# Side-chain swaps in a minibinder against a DUF4258 protein

Target, a DUF4258 domain-containing protein from Betaproteobacteria: MSSYKSLSDFEVLQDVRALVRRNRIRFTVHAEERMAERGFDRSQVRDCLSSGFFVERPSLPNRNGVVEYKFNMQAVIDGDTMQVVASLRPDENVVVITVIDSN

Starting minibinder, 85 residues: DDDDDDDEEYSYEELKKFLKSLFKDNGLDFKLEELSKSIIKVVALMYLAMKNGEAYIKPEYLKVFKDDPKLYKNIADKLFELAAQ

This is the structural model for those sequences.
Amino acid sequence: MSSYKSLSDFEVLQDVRALVRRNRIRFTVHAEERMAERGFDRSQVRDCLSSGFFVERPSLPNRNGVVEYKFNMQAVIDGDTMQVVASLRPDENVVVITVIDSN
Amino acid sequence: DDDDDDDEEYSYEELKKFLKSLFKDNGLDFKLEELSKSIIKVVALMYLAMKNGEAYIKPEYLKVFKDDPKLYKNIADKLFELAAQ
Repeated sequence: MSSYKSLSDFEVLQDVRALVRRNRIRFTVHAEERMAERGFDRSQVRDCLSSGFFVERPSLPNRNGVVEYKFNMQAVIDGDTMQVVASLRPDENVVVITVIDSN
Repeated sequence: DDDDDDDEEYSYEELKKFLKSLFKDNGLDFKLEELSKSIIKVVALMYLAMKNGEAYIKPEYLKVFKDDPKLYKNIADKLFELAAQ
């Protein structure tokens, strides 16, 4: 039962925070471009992902046997709210897809 | 603020009392009396969501912390510790 059950929203959050704190995080070229446009650096994105909360429920696992959660995480970083769109592969890594100015 | 029909005001005092007890019982010190009414309500909403296995809040709620990012991080870390038990 537990091996095929999807993670709860909190369990997804726990995994994201743990992986980011262990530097299991990657940035797409697209994400880097949006970070430059919005004035955010990698340290701020890491802070958001290690202290943030979801904007909405993460997506459910892929039914093709690939366990992946897409999420939008928000936090207050340096006096601004920011949103980071990323994906989680449990126990593997977090991939940052883009950043959004939530003002 | 003796309005018994004001669900927001009634819930605030109960949530504040509940959070104070919960954080004290888990050895997590921070002073709820120094926080604004808006911050207390957002913290309570965040805790209740996490207790139910949910980990999201409305974006407008985060804006209550905009002037104090250290407070935000401290509260977020403490809520995560409580929910991870």

The site combines a helical face of the target (D9, F10, L13, Q14, R17), the stretch from S51 to R57, and a strand carrying Q74 to V76. A binder loop at positions 53 to 57 hydrogen-bonds to the target through its backbone, while helices 2, 3 and 4 supply mostly nonpolar side chains. All structures and outcomes here are computed predictions, and no binding has been measured.

Each variant is built from and compared with the reference, the best design up to that point. Swaps always name binder residues.

## Helix 4 and the binding loop

E54Y+F80S changes a loop glutamate that grazes target D9 and a helix 4 phenylalanine that lies against target F10, Q14 and R17. The variant comes out behind in the prediction. It cannot be placed reliably on the target. Loss of the aromatic ring at position 80 is a plausible cause, though the two swaps are not separated.

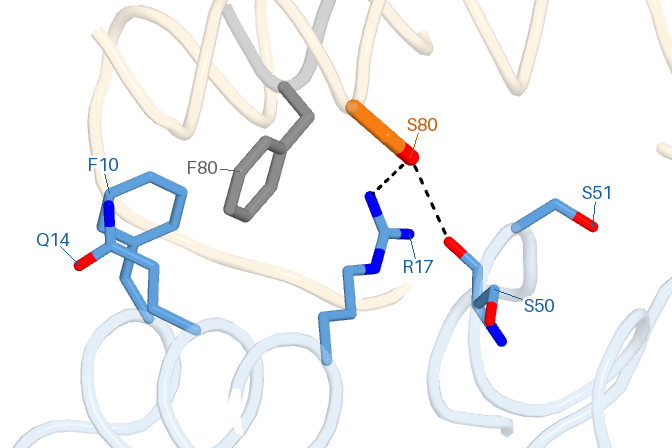
F80S beside target F10, Q14 and R17, with the old side chain in gray, the new one in orange and target residues in blue. Here and below, any dashes link polar atoms that lie close in one sampled model; the text counts only contacts that most of the models share.

A84L enlarges a residue near the end of helix 4 that only just reaches target F10 and Q14. The prediction puts it level with the reference, and it is not kept. Leucine does settle against both residues, so extra nonpolar contact at this edge appears to be worth little.

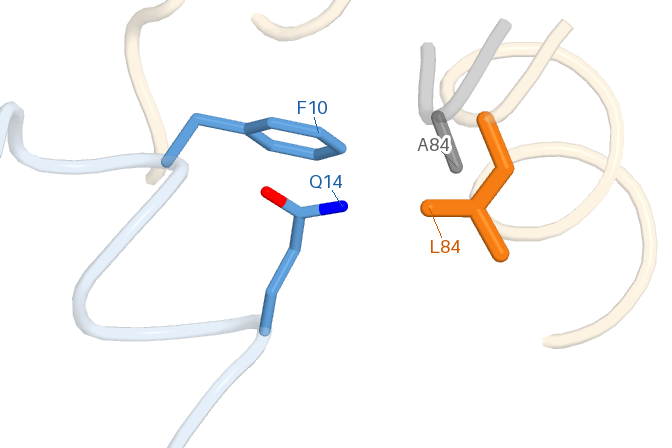
A84L with target F10 and Q14.

In A55G+I57V+D77N, both original loop residues pair with the backbone of target F54. Binder A55 also contacts target D9, L13 and F54, I57 hydrogen-bonds to target Q74, and D77 in helix 4 forms a salt bridge with target R17. The result is about even, and the reference stays. The backbone bonds survive and V57 gains target F53, but G55 loses the alanine's packing and N77 holds R17 by a hydrogen bond instead. Gains and losses may cancel.

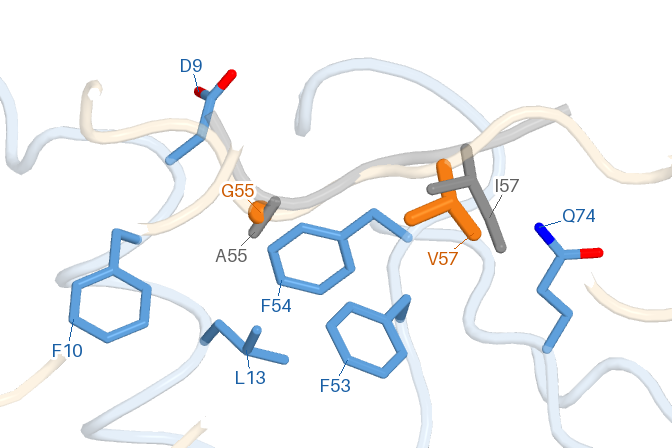
A55G and I57V among target D9, L13, F53, F54 and Q74.

I57M+A76E replaces the isoleucine whose backbone bonds to target F54 and Q74, along with a helix 4 alanine resting on target F53. This pair falls far behind, and the model finds no dependable binding geometry. A charged glutamate may fit poorly against the aromatic ring, or the flexible methionine may unsettle the loop.

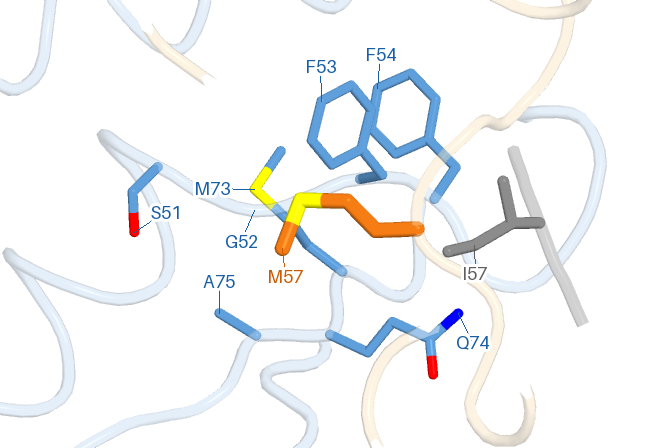
I57M, overlaid on the reference pose, near target F53, F54 and Q74.

## Helix 3 and the middle of the loop

L62I+A84S alters a helix 3 leucine lying on target Q74 and A75, and the alanine at the fringe of target F10 and Q14. It comes out ahead in the prediction and becomes the reference. Binder I62 additionally reaches target V76, while S84 remains peripheral. Isoleucine may fit the strand better, but the V76 contact does not persist in later references and neither swap is tested alone.

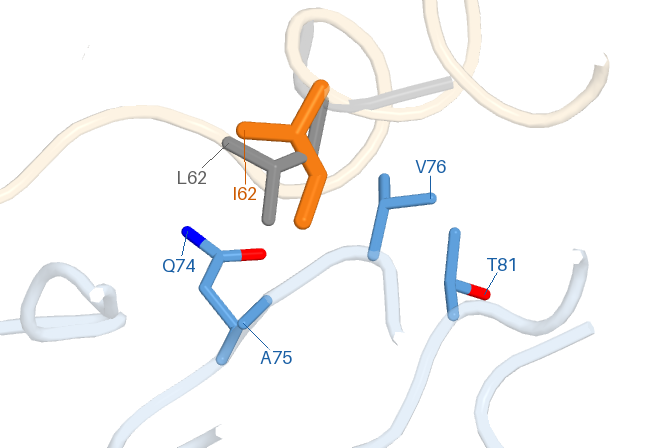
L62I against target Q74, A75 and V76.

Y56I removes a loop tyrosine that spans target F54, E56 and R57. The prediction places it far behind, with no trustworthy pose. Since this patch includes charged residues, a purely aliphatic side chain may be a poor partner.

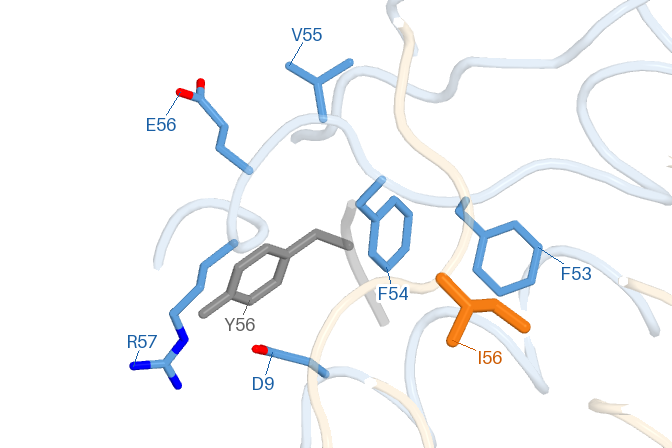
Y56I, overlaid on the reference pose, near target F54, E56 and R57.

Y56T puts threonine in place of the same tyrosine over target F54, E56 and R57. This variant comes out ahead and is carried forward. Threonine contacts target F54, V55 and E56; binder I57 gains target F53, and binder P59 loses target V55. A small polar residue may let the loop seat more closely. Branching next to the backbone cannot be the whole reason, because isoleucine shares it.

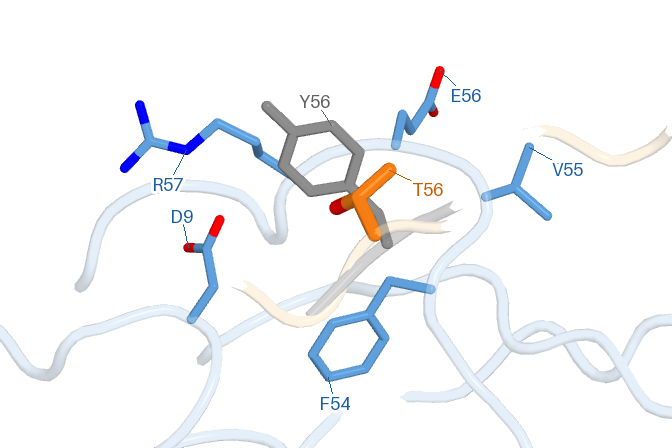
Y56T with target F54, V55, E56 and R57.

## The loop and its flanking helices

M50W+G53Y enlarges a helix 2 methionine that touches target F10 and F53, and a loop glycine bonded to the backbone of target F10. The variant lands far behind the reference. W50 adds contact with target L13 and Y53 leans on target F10, but the backbone bond is gone. Glycine may permit a turn that larger residues resist, or tryptophan may push the loop aside.

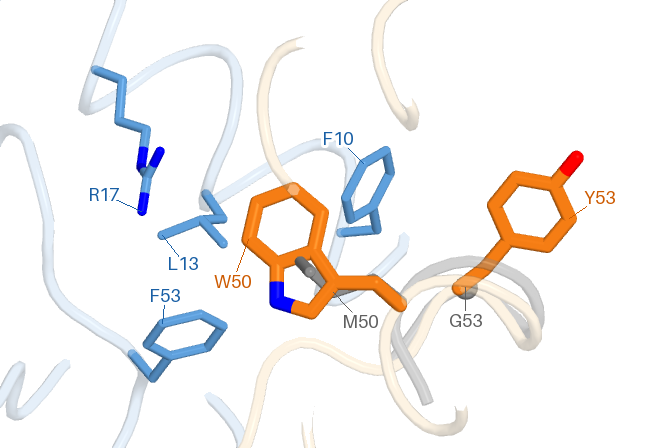
M50W and G53Y near target F10, L13 and F53.

T56L exchanges the threonine that sits along target F54, V55 and E56. It comes out far behind in the prediction. As with isoleucine, no reliable complex emerges, which supports the inference that a purely aliphatic side chain is unsuitable here.

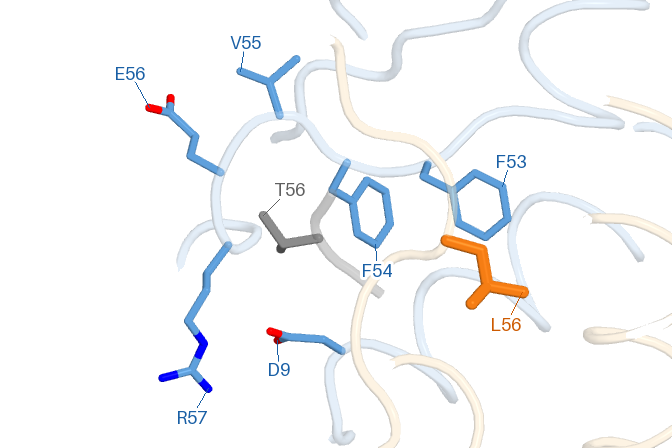
T56L, overlaid on the reference pose, near target F54, V55 and E56.

E54K+I62K introduces lysines where the glutamate skims target D9 and F10 and the isoleucine covers target Q74 and A75. The prediction leaves it far behind. K54 stays marginal, while K62 hydrogen-bonds to target Q74 but gives up A75, and the backbone of binder I57 loses its own bond to Q74. The new polar contact may come at the cost of more useful ones.

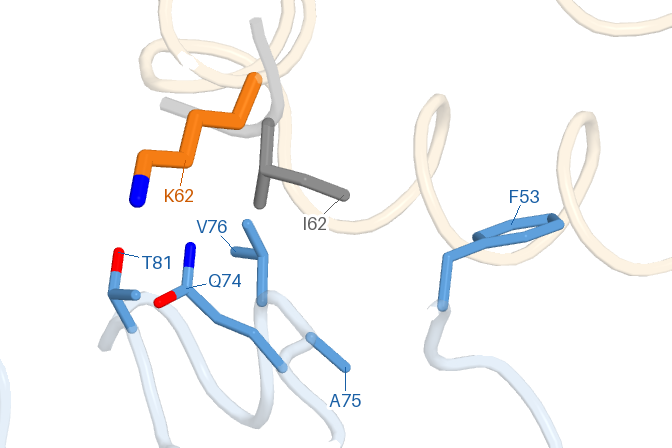
I62K beside target Q74, A75 and V76.

M50W+G53N again changes the methionine on target F10 and F53 and the glycine bonded to F10. This combination trails the reference. Tryptophan retains only target F10, and asparagine brushes target S8 to F10 without the backbone bond. That bond is lost in both W50 variants, although either swap could be responsible.

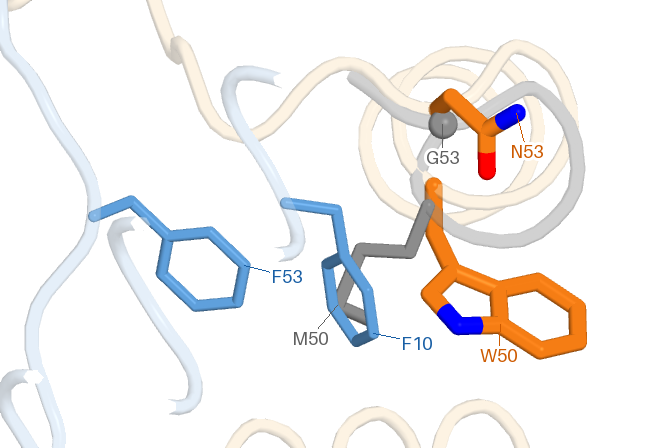
M50W and G53N with target F10 and F53.

M50F+A76D replaces two residues that meet target F53, the methionine also touching target F10. It finishes far behind, and its placement on the target is uncertain. The resemblance to the A76E variant suggests that an acid is poorly tolerated at position 76, though each has a companion swap.

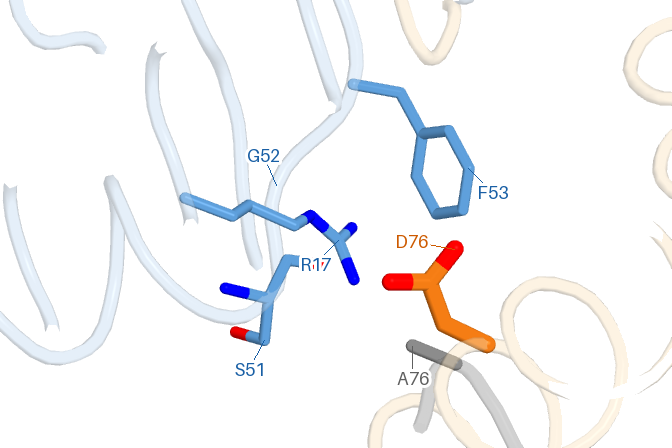
A76D, overlaid on the reference pose, near target R17, S51 and F53.

A55G+T56Y+A76S changes the alanine nestled among target D9, L13 and F54, the threonine along target F54 to E56, and the alanine on target F53. Together they come out far behind in the prediction. G55 keeps only its backbone pairing, Y56 again reaches target R57, and S76 hydrogen-bonds to target R17 and the S51 backbone. Undoing the favorable Y56T probably contributes, and losing the methyl group at position 55 may add to the cost.

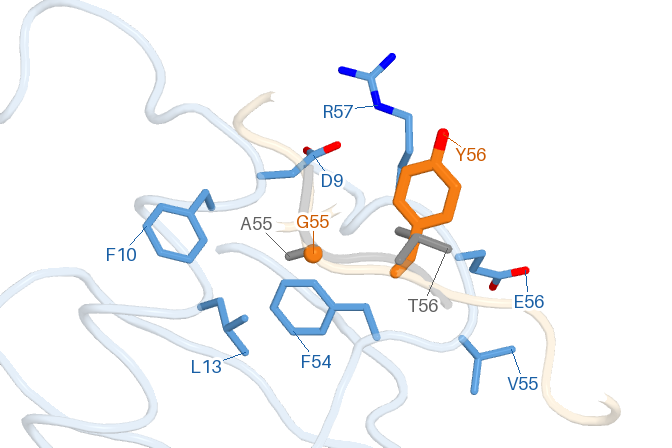
T56Y and A55G among target D9, L13, F54, E56 and R57.

I57V+D77N shortens the isoleucine that touches target F53 and bonds to F54 and Q74, and neutralizes an aspartate now only grazing target S50 and S51. The pair moves ahead and becomes the reference. Valine preserves the isoleucine's contacts, N77 is only loosely engaged, and binder G53 regains a backbone bond to target D9, perhaps reflecting a better-seated loop. The earlier tie with A55G included suggests a cost for that glycine, although the reference also differs.

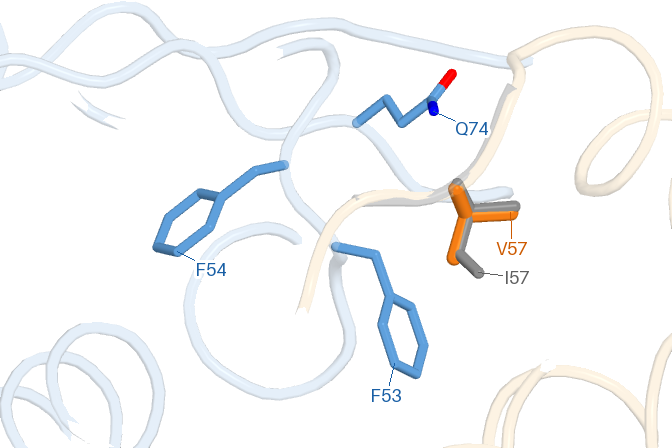
I57V with target F53, F54 and Q74.

## The interface rim and the supporting scaffold

P69F+A83Y places aromatic rings at both ends of helix 4, where the proline lightly meets target V76, D78 and G79 and the alanine contacts target F10. The variant drops far behind. F69 lies against target V76 and D78 and Y83 keeps F10, but binder G53 loses its bond to target D9 and binder F80 loses target L13. The added bulk may shift the binder away from its central contacts.

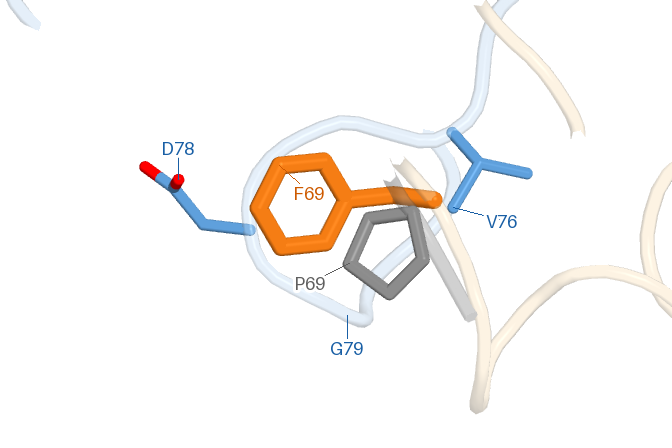
P69F near target V76, D78 and G79.

L15N+T56Y+I62L involves a helix 1 leucine with no lasting target contact, the threonine now touching only target E56, and the isoleucine on target Q74 and A75. In the prediction it is far behind. N15 stays off the target, Y56 spans target F54, E56 and R57, and L62 keeps the same partners. These contacts do not explain the drop, but two swaps reverse adopted changes, and asparagine may weaken the binder's fold.

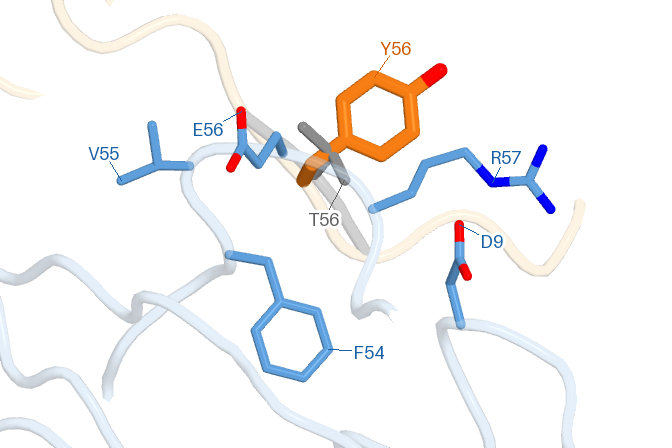
T56Y beside target F54, E56 and R57.

T56E+S84W replaces the threonine on target E56 and a serine that now hydrogen-bonds to target Q14. It comes out far behind the reference. The new glutamate contacts target F54 and E56 but sits close to the like charge of target D9, while tryptophan trades the hydrogen bond for packing against target F10 and Q14. Repulsion is a likely contributor, possibly alongside the lost bond.

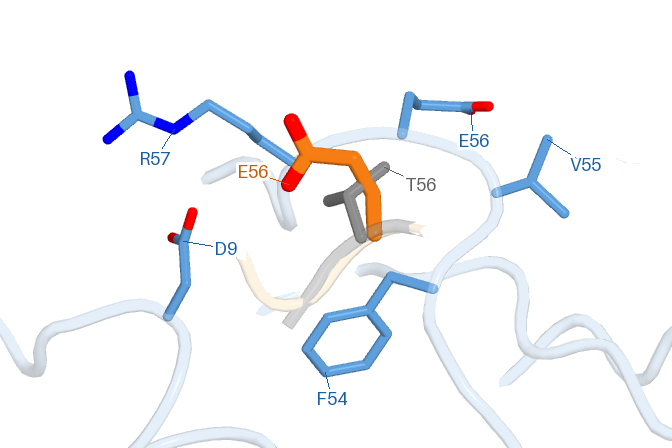
T56E with target D9, F54 and E56.

L32V+V43A+A76S trims a loop residue and a helix 2 residue, neither in regular contact with the target, and adds a hydroxyl to the alanine on target F53. The variant comes out ahead in the prediction, and all three swaps are kept. V32 and A43 remain outside the interface, while S76 hydrogen-bonds to the backbone of target S51. Serine may supply a polar partner where space is limited. However, it also appears in a variant that falls far behind, and changes within the binder could matter as much.

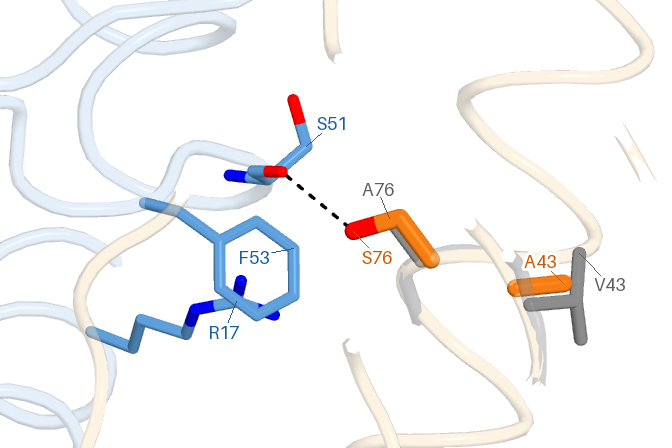
A76S and V43A, shown with target R17, S51 and F53.

E34K+E81D changes glutamates in a loop and in helix 4, neither of which engages the target consistently. The prediction is essentially unchanged, and the reference stands. The new residues also stay clear of the target, which probably explains the tie.

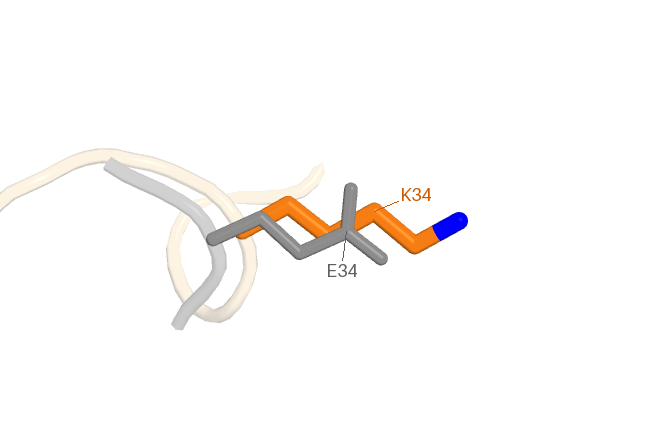
E34K, with no target residue near enough to be drawn.

## The interface as a whole

The best design carries L32V+V43A+Y56T+I57V+L62I+A76S+D77N+A84S. It comes out far ahead of the starting design, and its interface is predicted with confidence.

Final sequence: DDDDDDDEEYSYEELKKFLKSLFKDNGLDFKVEELSKSIIKVAALMYLAMKNGEATVKPEYIKVFKDDPKLYKNISNKLFELASQ

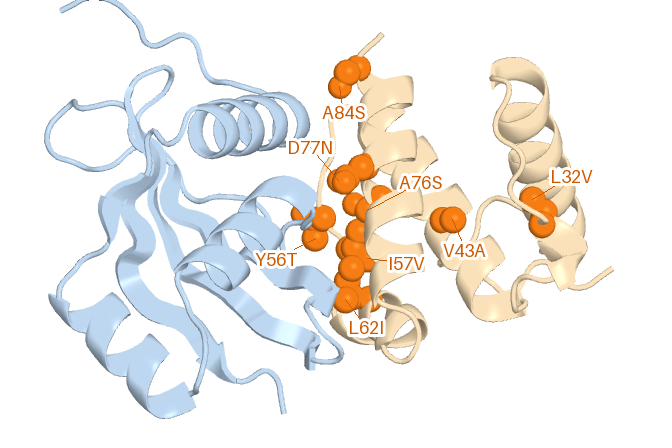
The final complex, with the target in pale blue, the binder in pale orange and side chains that differ from the start as orange spheres.

The predictions favor a binder loop whose backbone bonds to target D9, F10, F54 and Q74, carrying compact residues: glycine at 53, alanine at 55, threonine at 56 and valine at 57. The evidence is clearest at position 56, where single swaps put threonine ahead of tyrosine, and isoleucine and leucine far behind.

Around the loop, the favored design covers target F10 and F53 with binder M46, M50 and A83, lays aromatic F80 across the target's helical face, and meets the target strand with P59, I62 and Y72. Polar contacts complete the interface: binder Y72 and S76 bond to the backbone of target S51, binder S84 to target Q14, and binder K73 forms a salt bridge with target D47. Positions 46, 59, 72 and 73 are never varied, so their roles rest on modelled contacts alone.

Besides aliphatic residues at 56, the predictions disfavor variants with acids at 56 or 76, lysine at 62, serine at 80, a replacement for glycine at 53, or aromatic bulk at 50, 69 and 83, although these lessons all come from combined swaps. Overall, they favor small, closely fitting side chains that preserve the loop's backbone bonds over larger ones that merely add contact.